Q: A tryptophan sits between a cysteine and a proline in a loop at this binding site. What protein does it belong to?

A: The target is the small subunit of nitrite reductase (NAD(P)H) from an Acidimicrobiales bacterium.

Q: These are the starting sequences.

Target: MSRWIRVVPTDDLIEGRGVCGLVGESCVAVFRLPGGSFAAVGGIDPRSGANVMAHGLTGSVEVDGQDVAFVASPLDKHRYRLDTGDALASDEPGLGCWPFRVVDDIVEVAAAVGEWVAPGPVVG

Minibinder, 94 residues: SEEKKEMRELLEALEKMAKAVEEGKEKIDEKEKEKIIRKLEKLIEYLKENPERAKNVDNILSVFPRAIKALKKGKPTFSRIKNAILHIEVLLND

Predicted structure:
Amino acid sequence: MSRWIRVVPTDDLIEGRGVCGLVGESCVAVFRLPGGSFAAVGGIDPRSGANVMAHGLTGSVEVDGQDVAFVASPLDKHRYRLDTGDALASDEPGLGCWPFRVVDDIVEVAAAVGEWVAPGPVVG
Amino acid sequence: SEEKKEMRELLEALEKMAKAVEEGKEKIDEKEKEKIIRKLEKLIEYLKENPERAKNVDNILSVFPRAIKALKKGKPTFSRIKNAILHIEVLLND
Repeated sequence: MSRWIRVVPTDDLIEGRGVCGLVGESCVAVFRLPGGSFAAVGGIDPRSGANVMAHGLTGSVEVDGQDVAFVASPLDKHRYRLDTGDALASDEPGLGCWPFRVVDDIVEVAAAVGEWVAPGPVVG
Repeated sequence: SEEKKEMRELLEALEKMAKAVEEGKEKIDEKEKEKIIRKLEKLIEYLKENPERAKNVDNILSVFPRAIKALKKGKPTFSRIKNAILHIEVLLND
């Protein structure tokens, strides 16, 4: 069963400023985009492991004739697409993106119903 | 339904690939990649023919074409596999 987690009212979202919410076991950063749409990407900077992406600088850049909204890590300025969470200019790991919807002016994000098995600790 | 069965098979295949990537395998079975690509293409086609299924989640279709592109280029990242899995899980449970 999908679980929809109420993260943030749309009225509390300001363009260029993300809000971090806990969705299941994941830190998810929710953004309002230019034009009034929204994005839900991972809050963890994959290069540092720090939960900082909600505080990243947003912007737009033209890629293949299309404006692409991005968020830049506040730590190293690496840019990630807000529509997919992908790293903008590399094959490196991205943020991930979460399914989201707007219901009653609240951004809701779906918690995973499947399970990812994290690698176990290294046994020396 | 037949559509749900197809989505569950796709989900299972993606979960296996995700585990392999997490375990650090450098080689992904090309036959498995082709199977996943075909299943993703069918899912996209189904959603185009059934737009009411795509309307329940504002970003449901943003991930699948990029997952196909990554699979055609080589080894997909864990993040891209995870993105696809999460969106398929929503389709299965809504």

How do they meet?

A: The binder's fourth helix lies along the target's Cys97, Trp98 and Pro99, with a binder loop and the third helix alongside. Every structure and every gain, loss or tie described here is a computed estimate, not a measurement.

Q: What does mutating the binder's phenylalanine 78 to leucine do?

A: Phe78, in the fourth helix, rests against the target's Trp116. Predicted affinity is about unchanged, so the starting design remains the current lead. Leucine makes no lasting target contact, suggesting that this aromatic pairing contributes little.

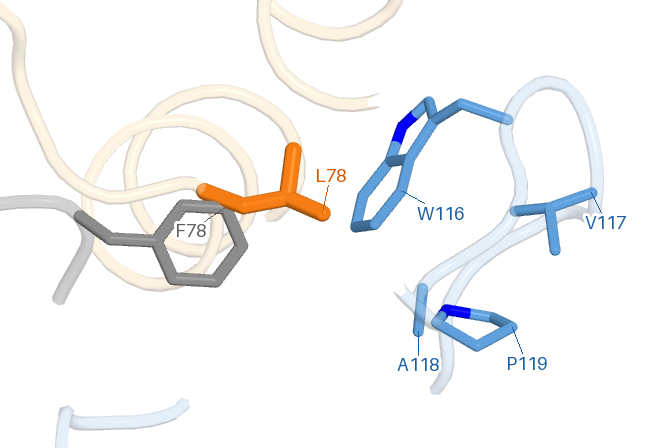
Phenylalanine 78 to leucine near the target's Trp116, with the old side chain gray, the new one orange and target residues blue. Throughout, dashed lines are the polar contacts of just the one model drawn; the text goes by what most predictions agree on, which may be fewer bonds.

Q: How about asparagine 83 to leucine with histidine 87 to tyrosine?

A: In the same helix, Asn83 hydrogen-bonds to the target backbone at Thr84 and Cys97, while His87 lies against Cys97, Trp98 and Pro99. The variant underperforms in silico and is dropped. It has no reliable placement. Leucine cannot make asparagine's hydrogen bonds, but either mutation could be responsible.

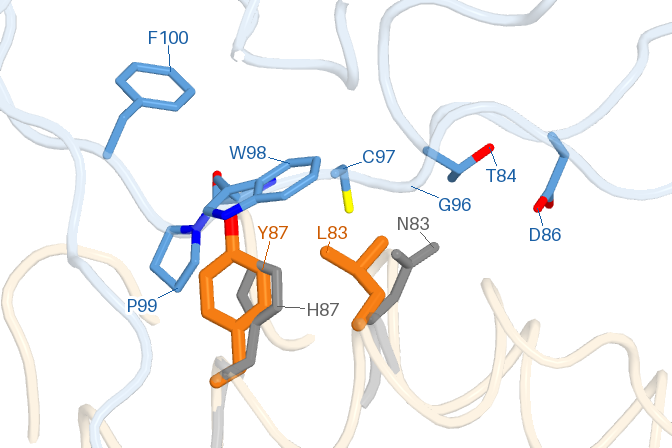
Asparagine 83 to leucine and histidine 87 to tyrosine, overlaid on the earlier pose near the target's Thr84 and Cys97 to Pro99.

Q: And histidine 87 to phenylalanine alone?

A: This replaces the ring facing the target's Cys97 to Pro99. Predicted binding is stronger, and the variant becomes the current lead. Phenylalanine touches the same residues, and its nonpolar ring probably suits that largely hydrophobic patch better.

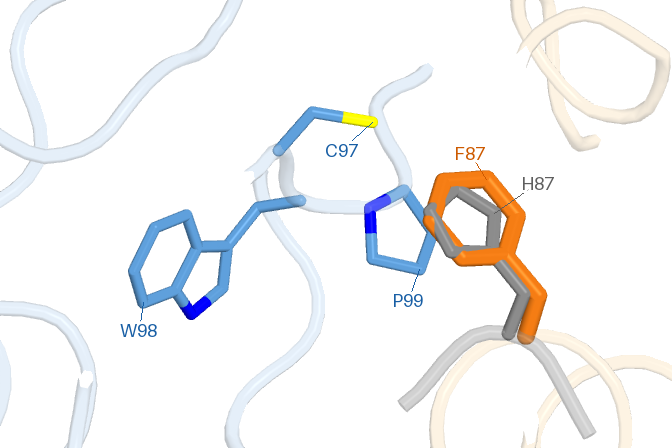
Histidine 87 to phenylalanine beside the target's Cys97, Trp98 and Pro99.

Q: What follows from arginine 80 to asparagine?

A: Arg80, also in the fourth helix, forms a salt bridge with the target's Asp86. Predicted affinity is much lower, and arginine stays. The complex becomes uncertain, plausibly because short, neutral asparagine cannot supply the bridge.

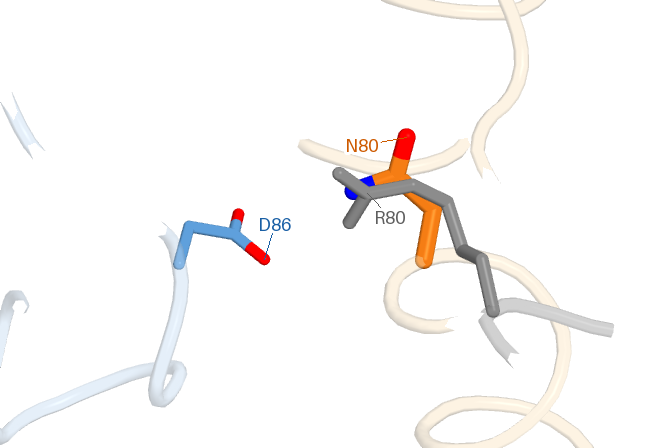
Arginine 80 to asparagine near the target's Asp86.

Q: What about asparagine 59 to valine with serine 62 to tyrosine?

A: From the binder's loop, Asn59 hydrogen-bonds to the target backbone at Trp98 and Phe100. Ser62, in the third helix, grazes the target's Asp83 and Thr84. By the model, the variant is far less likely to bind, and it is discarded. No clear arrangement emerges. Lost hydrogen bonds, tyrosine's bulk or both could explain this.

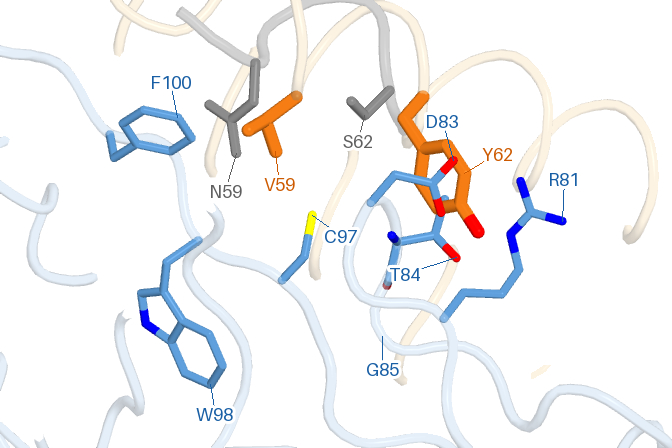
Asparagine 59 to valine and serine 62 to tyrosine, overlaid on the earlier pose near the target's Asp83, Thr84, Trp98 and Phe100.

Q: Phenylalanine 87 to methionine with glutamate 89 to aspartate?

A: Phe87 covers the target's Cys97 to Pro99, while nearby Glu89 only brushes the target's Ser2 and Val113. The pair is expected to reduce affinity sharply and is not kept. The placement is unreliable. Losing the ring is a plausible cause, though the mutations are not separated.

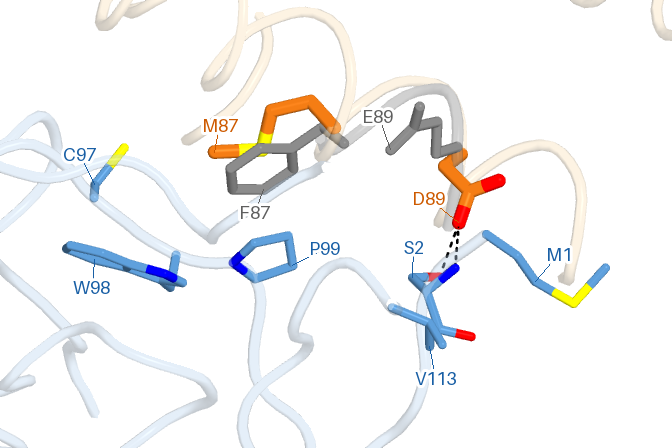
Phenylalanine 87 to methionine and glutamate 89 to aspartate near the target's Ser2, Cys97 to Pro99 and Val113.

Q: Arginine 80 to lysine with phenylalanine 87 to lysine?

A: These alter the bridge to the target's Asp86 and the ring on its hydrophobic patch. Predicted binding is much weaker, so the current lead stands. There is no dependable pose. Lys80 keeps the charge with less reach, and Lys87 brings charge to a nonpolar surface, so either could hurt.

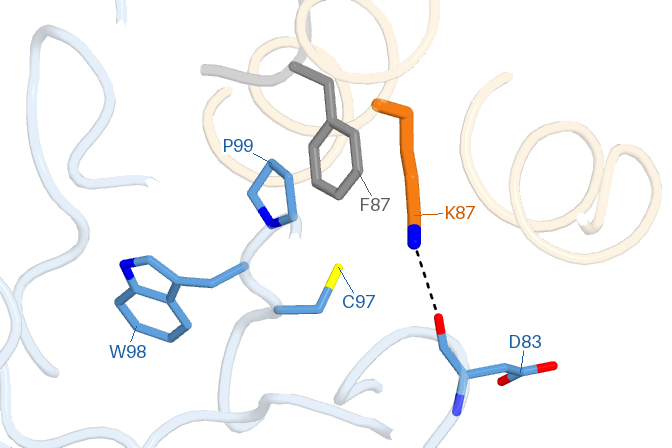
Phenylalanine 87 to lysine, one of the paired mutations, near the target's Cys97 to Pro99.

Q: How does lysine 82 to isoleucine fare?

A: Lys82, in the fourth helix, leans on the target's Trp116. The variant underperforms badly in silico and is set aside. It has no settled placement, which that contact alone hardly explains.

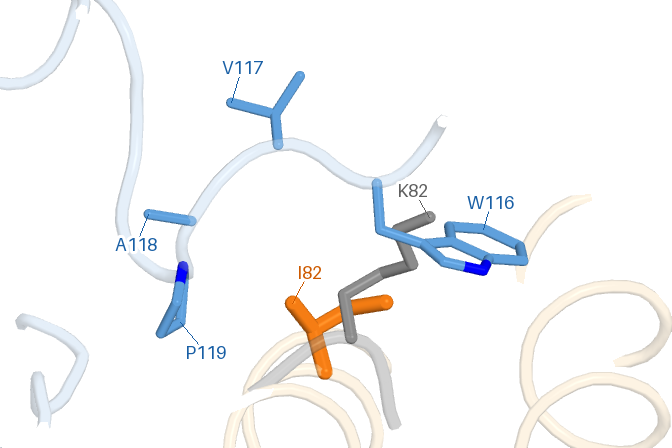
Lysine 82 to isoleucine near the target's Trp116.

Q: And arginine 66 to phenylalanine?

A: Arg66, in the third helix, touches the target's Thr84 and bridges to its Asp86, but lies near its like-charged Arg81. Predicted affinity is far lower, and the current lead holds. Phenylalanine meets Arg81 and Thr84, but the binder shifts: its Val57 leaves the target's Trp4 and Pro99, and its Asp58 loses a backbone hydrogen bond with Phe100. These losses and the missing bridge may outweigh any relief from repulsion.

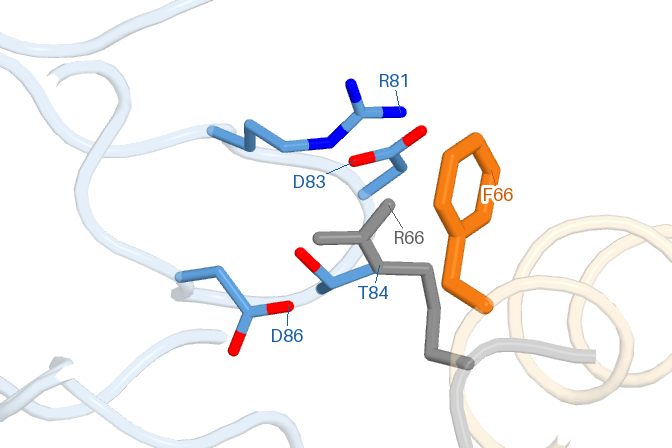
Arginine 66 to phenylalanine beside the target's Arg81, Thr84 and Asp86.

Q: What happens with asparagine 59 to threonine and asparagine 83 to arginine?

A: Both asparagines hydrogen-bond to the target backbone, Asn59 at Trp98 and Phe100, Asn83 at Cys97. Predicted binding is about the same, and neither mutation is adopted. Thr59 makes only glancing contact, while Arg83 lies along the target's Gly96 to Trp98. The binder shifts and loses the same Val57 and Asp58 contacts, perhaps offset by new ones, including its Asn56 against the target's Pro99.

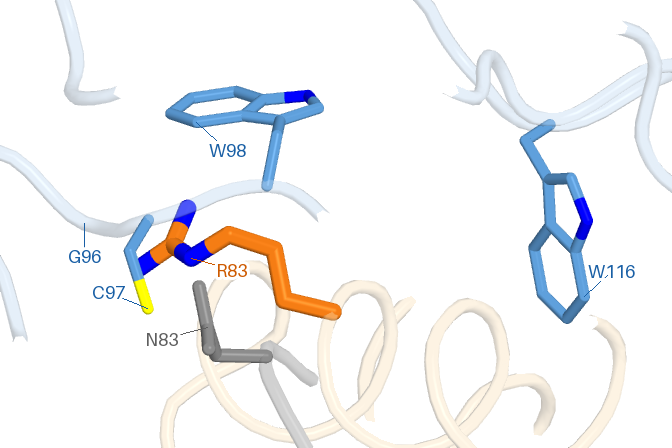
Asparagine 83 to arginine, one of the paired mutations, near the target's Gly96, Cys97 and Trp98.

Q: Arginine 80 to serine?

A: This again replaces the partner of the target's Asp86. The variant is much less likely to bind, by the model, and is rejected. As with asparagine, the pose is uncertain, consistent with a need for the salt bridge.

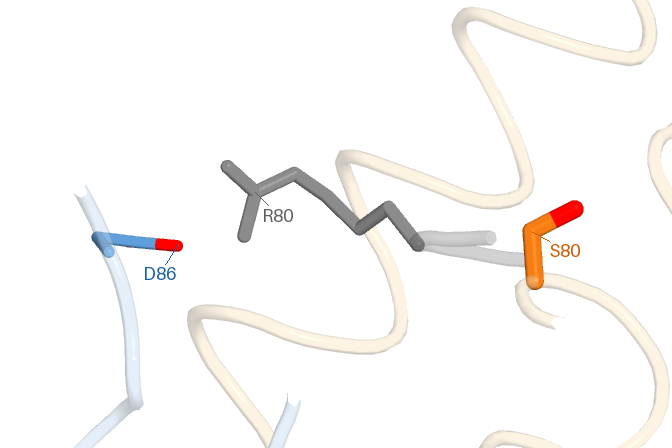
Arginine 80 to serine near the target's Asp86.

Q: Valine 90 to isoleucine?

A: Val90, late in the fourth helix, nestles against the target's Trp4 and Pro99. The mutation is expected to reduce affinity greatly, so valine stays. No trustworthy complex results, perhaps because there is no room for another carbon.

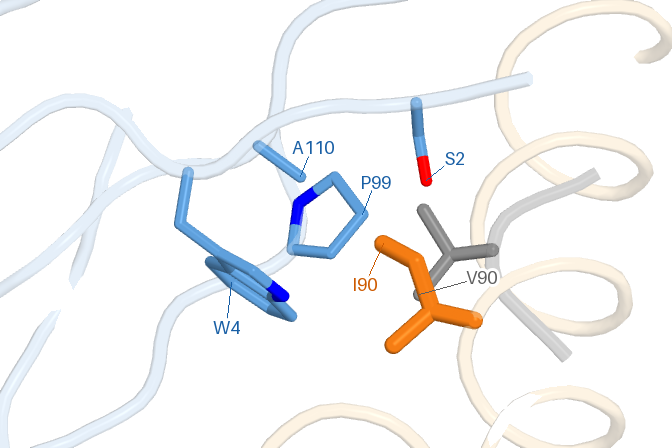
Valine 90 to isoleucine near the target's Trp4 and Pro99.

Q: What does phenylalanine 87 to leucine give?

A: It exchanges the ring on the target's Cys97 to Pro99 for a branched chain. Predicted binding is far weaker, and Phe87 remains. The placement is unresolved, suggesting that hydrophobicity cannot substitute for a flat ring.

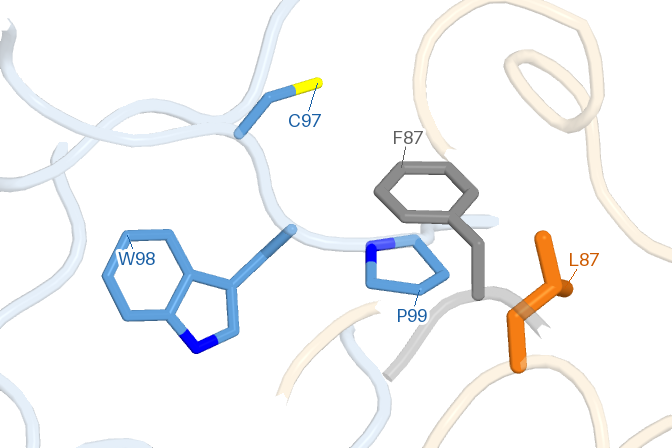
Phenylalanine 87 to leucine near the target's Cys97, Trp98 and Pro99.

Q: And phenylalanine 87 to tyrosine?

A: This adds a hydroxyl to the ring on that patch. Predicted affinity is lower, leaving the current lead in place. Tyrosine keeps the packing and hydrogen-bonds to the target's Trp98 backbone, but the binder shifts, again losing the Val57 and Asp58 contacts. Accommodating the hydroxyl may cost more than its bond returns.

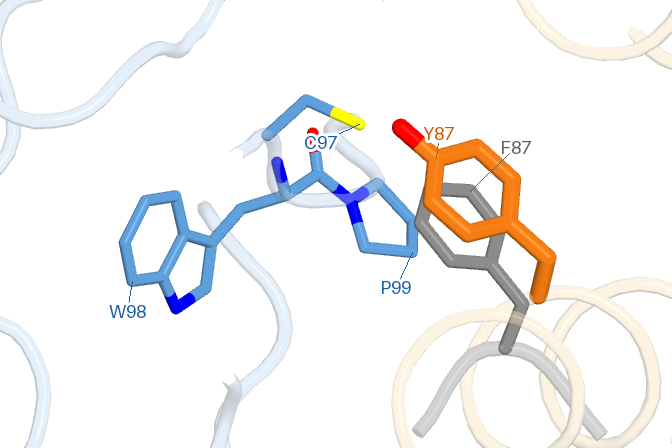
Phenylalanine 87 to tyrosine beside the target's Cys97, Trp98 and Pro99.

Q: How about leucine 86 to phenylalanine?

A: The binder's Leu86, in the fourth helix, contacts the target's Trp98, Pro99 and Ala112. In silico the variant underperforms severely, and it is dropped. It finds no convincing pose, possibly because a rigid ring fits this space poorly.

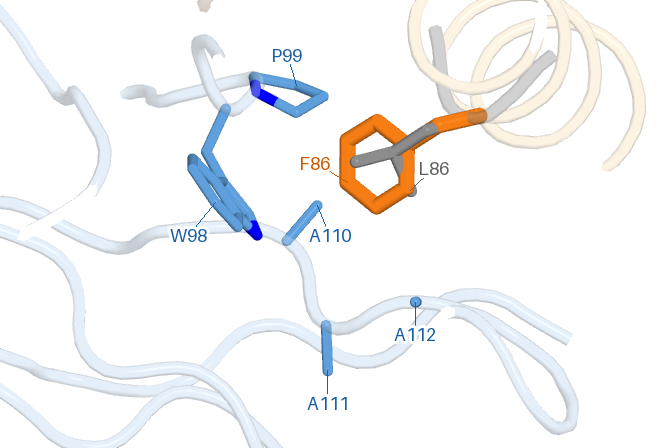
Leucine 86 to phenylalanine, overlaid on the earlier pose near the target's Trp98, Pro99 and Ala112.

Q: What about arginine 66 to phenylalanine with leucine 86 to arginine?

A: Arg66 sits by the target's Arg81, Thr84 and Asp86, and Leu86 by its Trp98, Pro99 and Ala112. Predicted affinity is much higher, making this the current lead. Phe66 rests on Arg81 and Thr84. Arg86 keeps contact with Trp98 and Pro99 and hydrogen-bonds to the target's Cys97 backbone. The binder's Asp58 also gains a hydrogen bond to the target's Val102 backbone. Since Phe66 alone underperforms, Arg86 appears to make the difference, perhaps by steadying the pose, although it is never tested without Phe66.

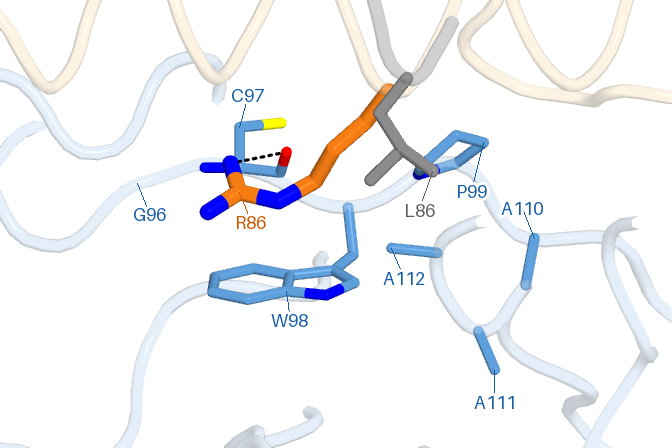
Leucine 86 to arginine, one of the paired mutations, beside the target's Cys97, Trp98 and Pro99.

Q: And phenylalanine 87 to histidine now?

A: This restores the original ring against the target's Cys97 to Pro99. Predicted binding is weaker, so phenylalanine stays. Histidine touches the same residues, but the binder's Asp58 and Ser62 lose hydrogen bonds to the target's Val102 and Asp83, and its Val63 leaves Cys97. The nonpolar ring seems to seat the wider interface better.

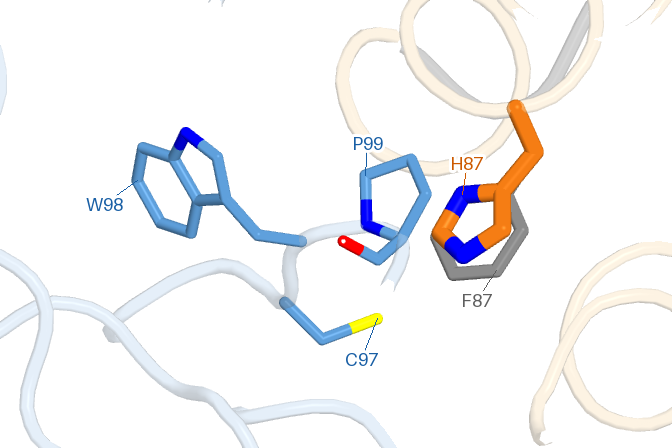
Phenylalanine 87 to histidine beside the target's Cys97, Trp98 and Pro99.

Q: Which design is best overall?

A: The one carrying Phe66, Arg86 and Phe87. It far outperforms the start in silico, with a confidently modelled interface.

Final sequence: SEEKKEMRELLEALEKMAKAVEEGKEKIDEKEKEKIIRKLEKLIEYLKENPERAKNVDNILSVFPFAIKALKKGKPTFSRIKNAIRFIEVLLND

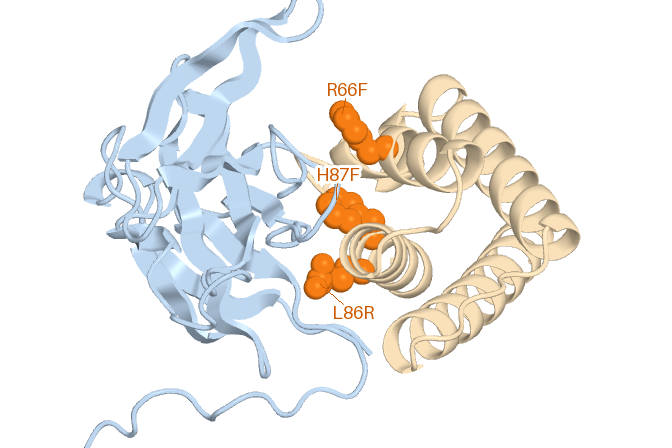
The final complex, with the target pale blue, the binder pale orange and side chains that differ from the start as orange spheres.

Q: What does this target want from a binder?

A: The predictions favor covering the target's Cys97 to Pro99 with phenylalanine at binder position 87, flanked by compact Val90 and by Arg86, which both packs and reaches the backbone. They favor Phe66 only alongside Arg86, Arg80 opposite the target's Asp86, and keeping Lys82. Binder residues 57 to 59 and Asn83 supply packing and backbone hydrogen bonds, though a shifted pose with both asparagines replaced fares similarly. Position 78 appears tolerant.

The predictions argue against short neutral residues at 80, polar rings or nonaromatic chains at 87, isoleucine at 82 or 90, and phenylalanine at 86.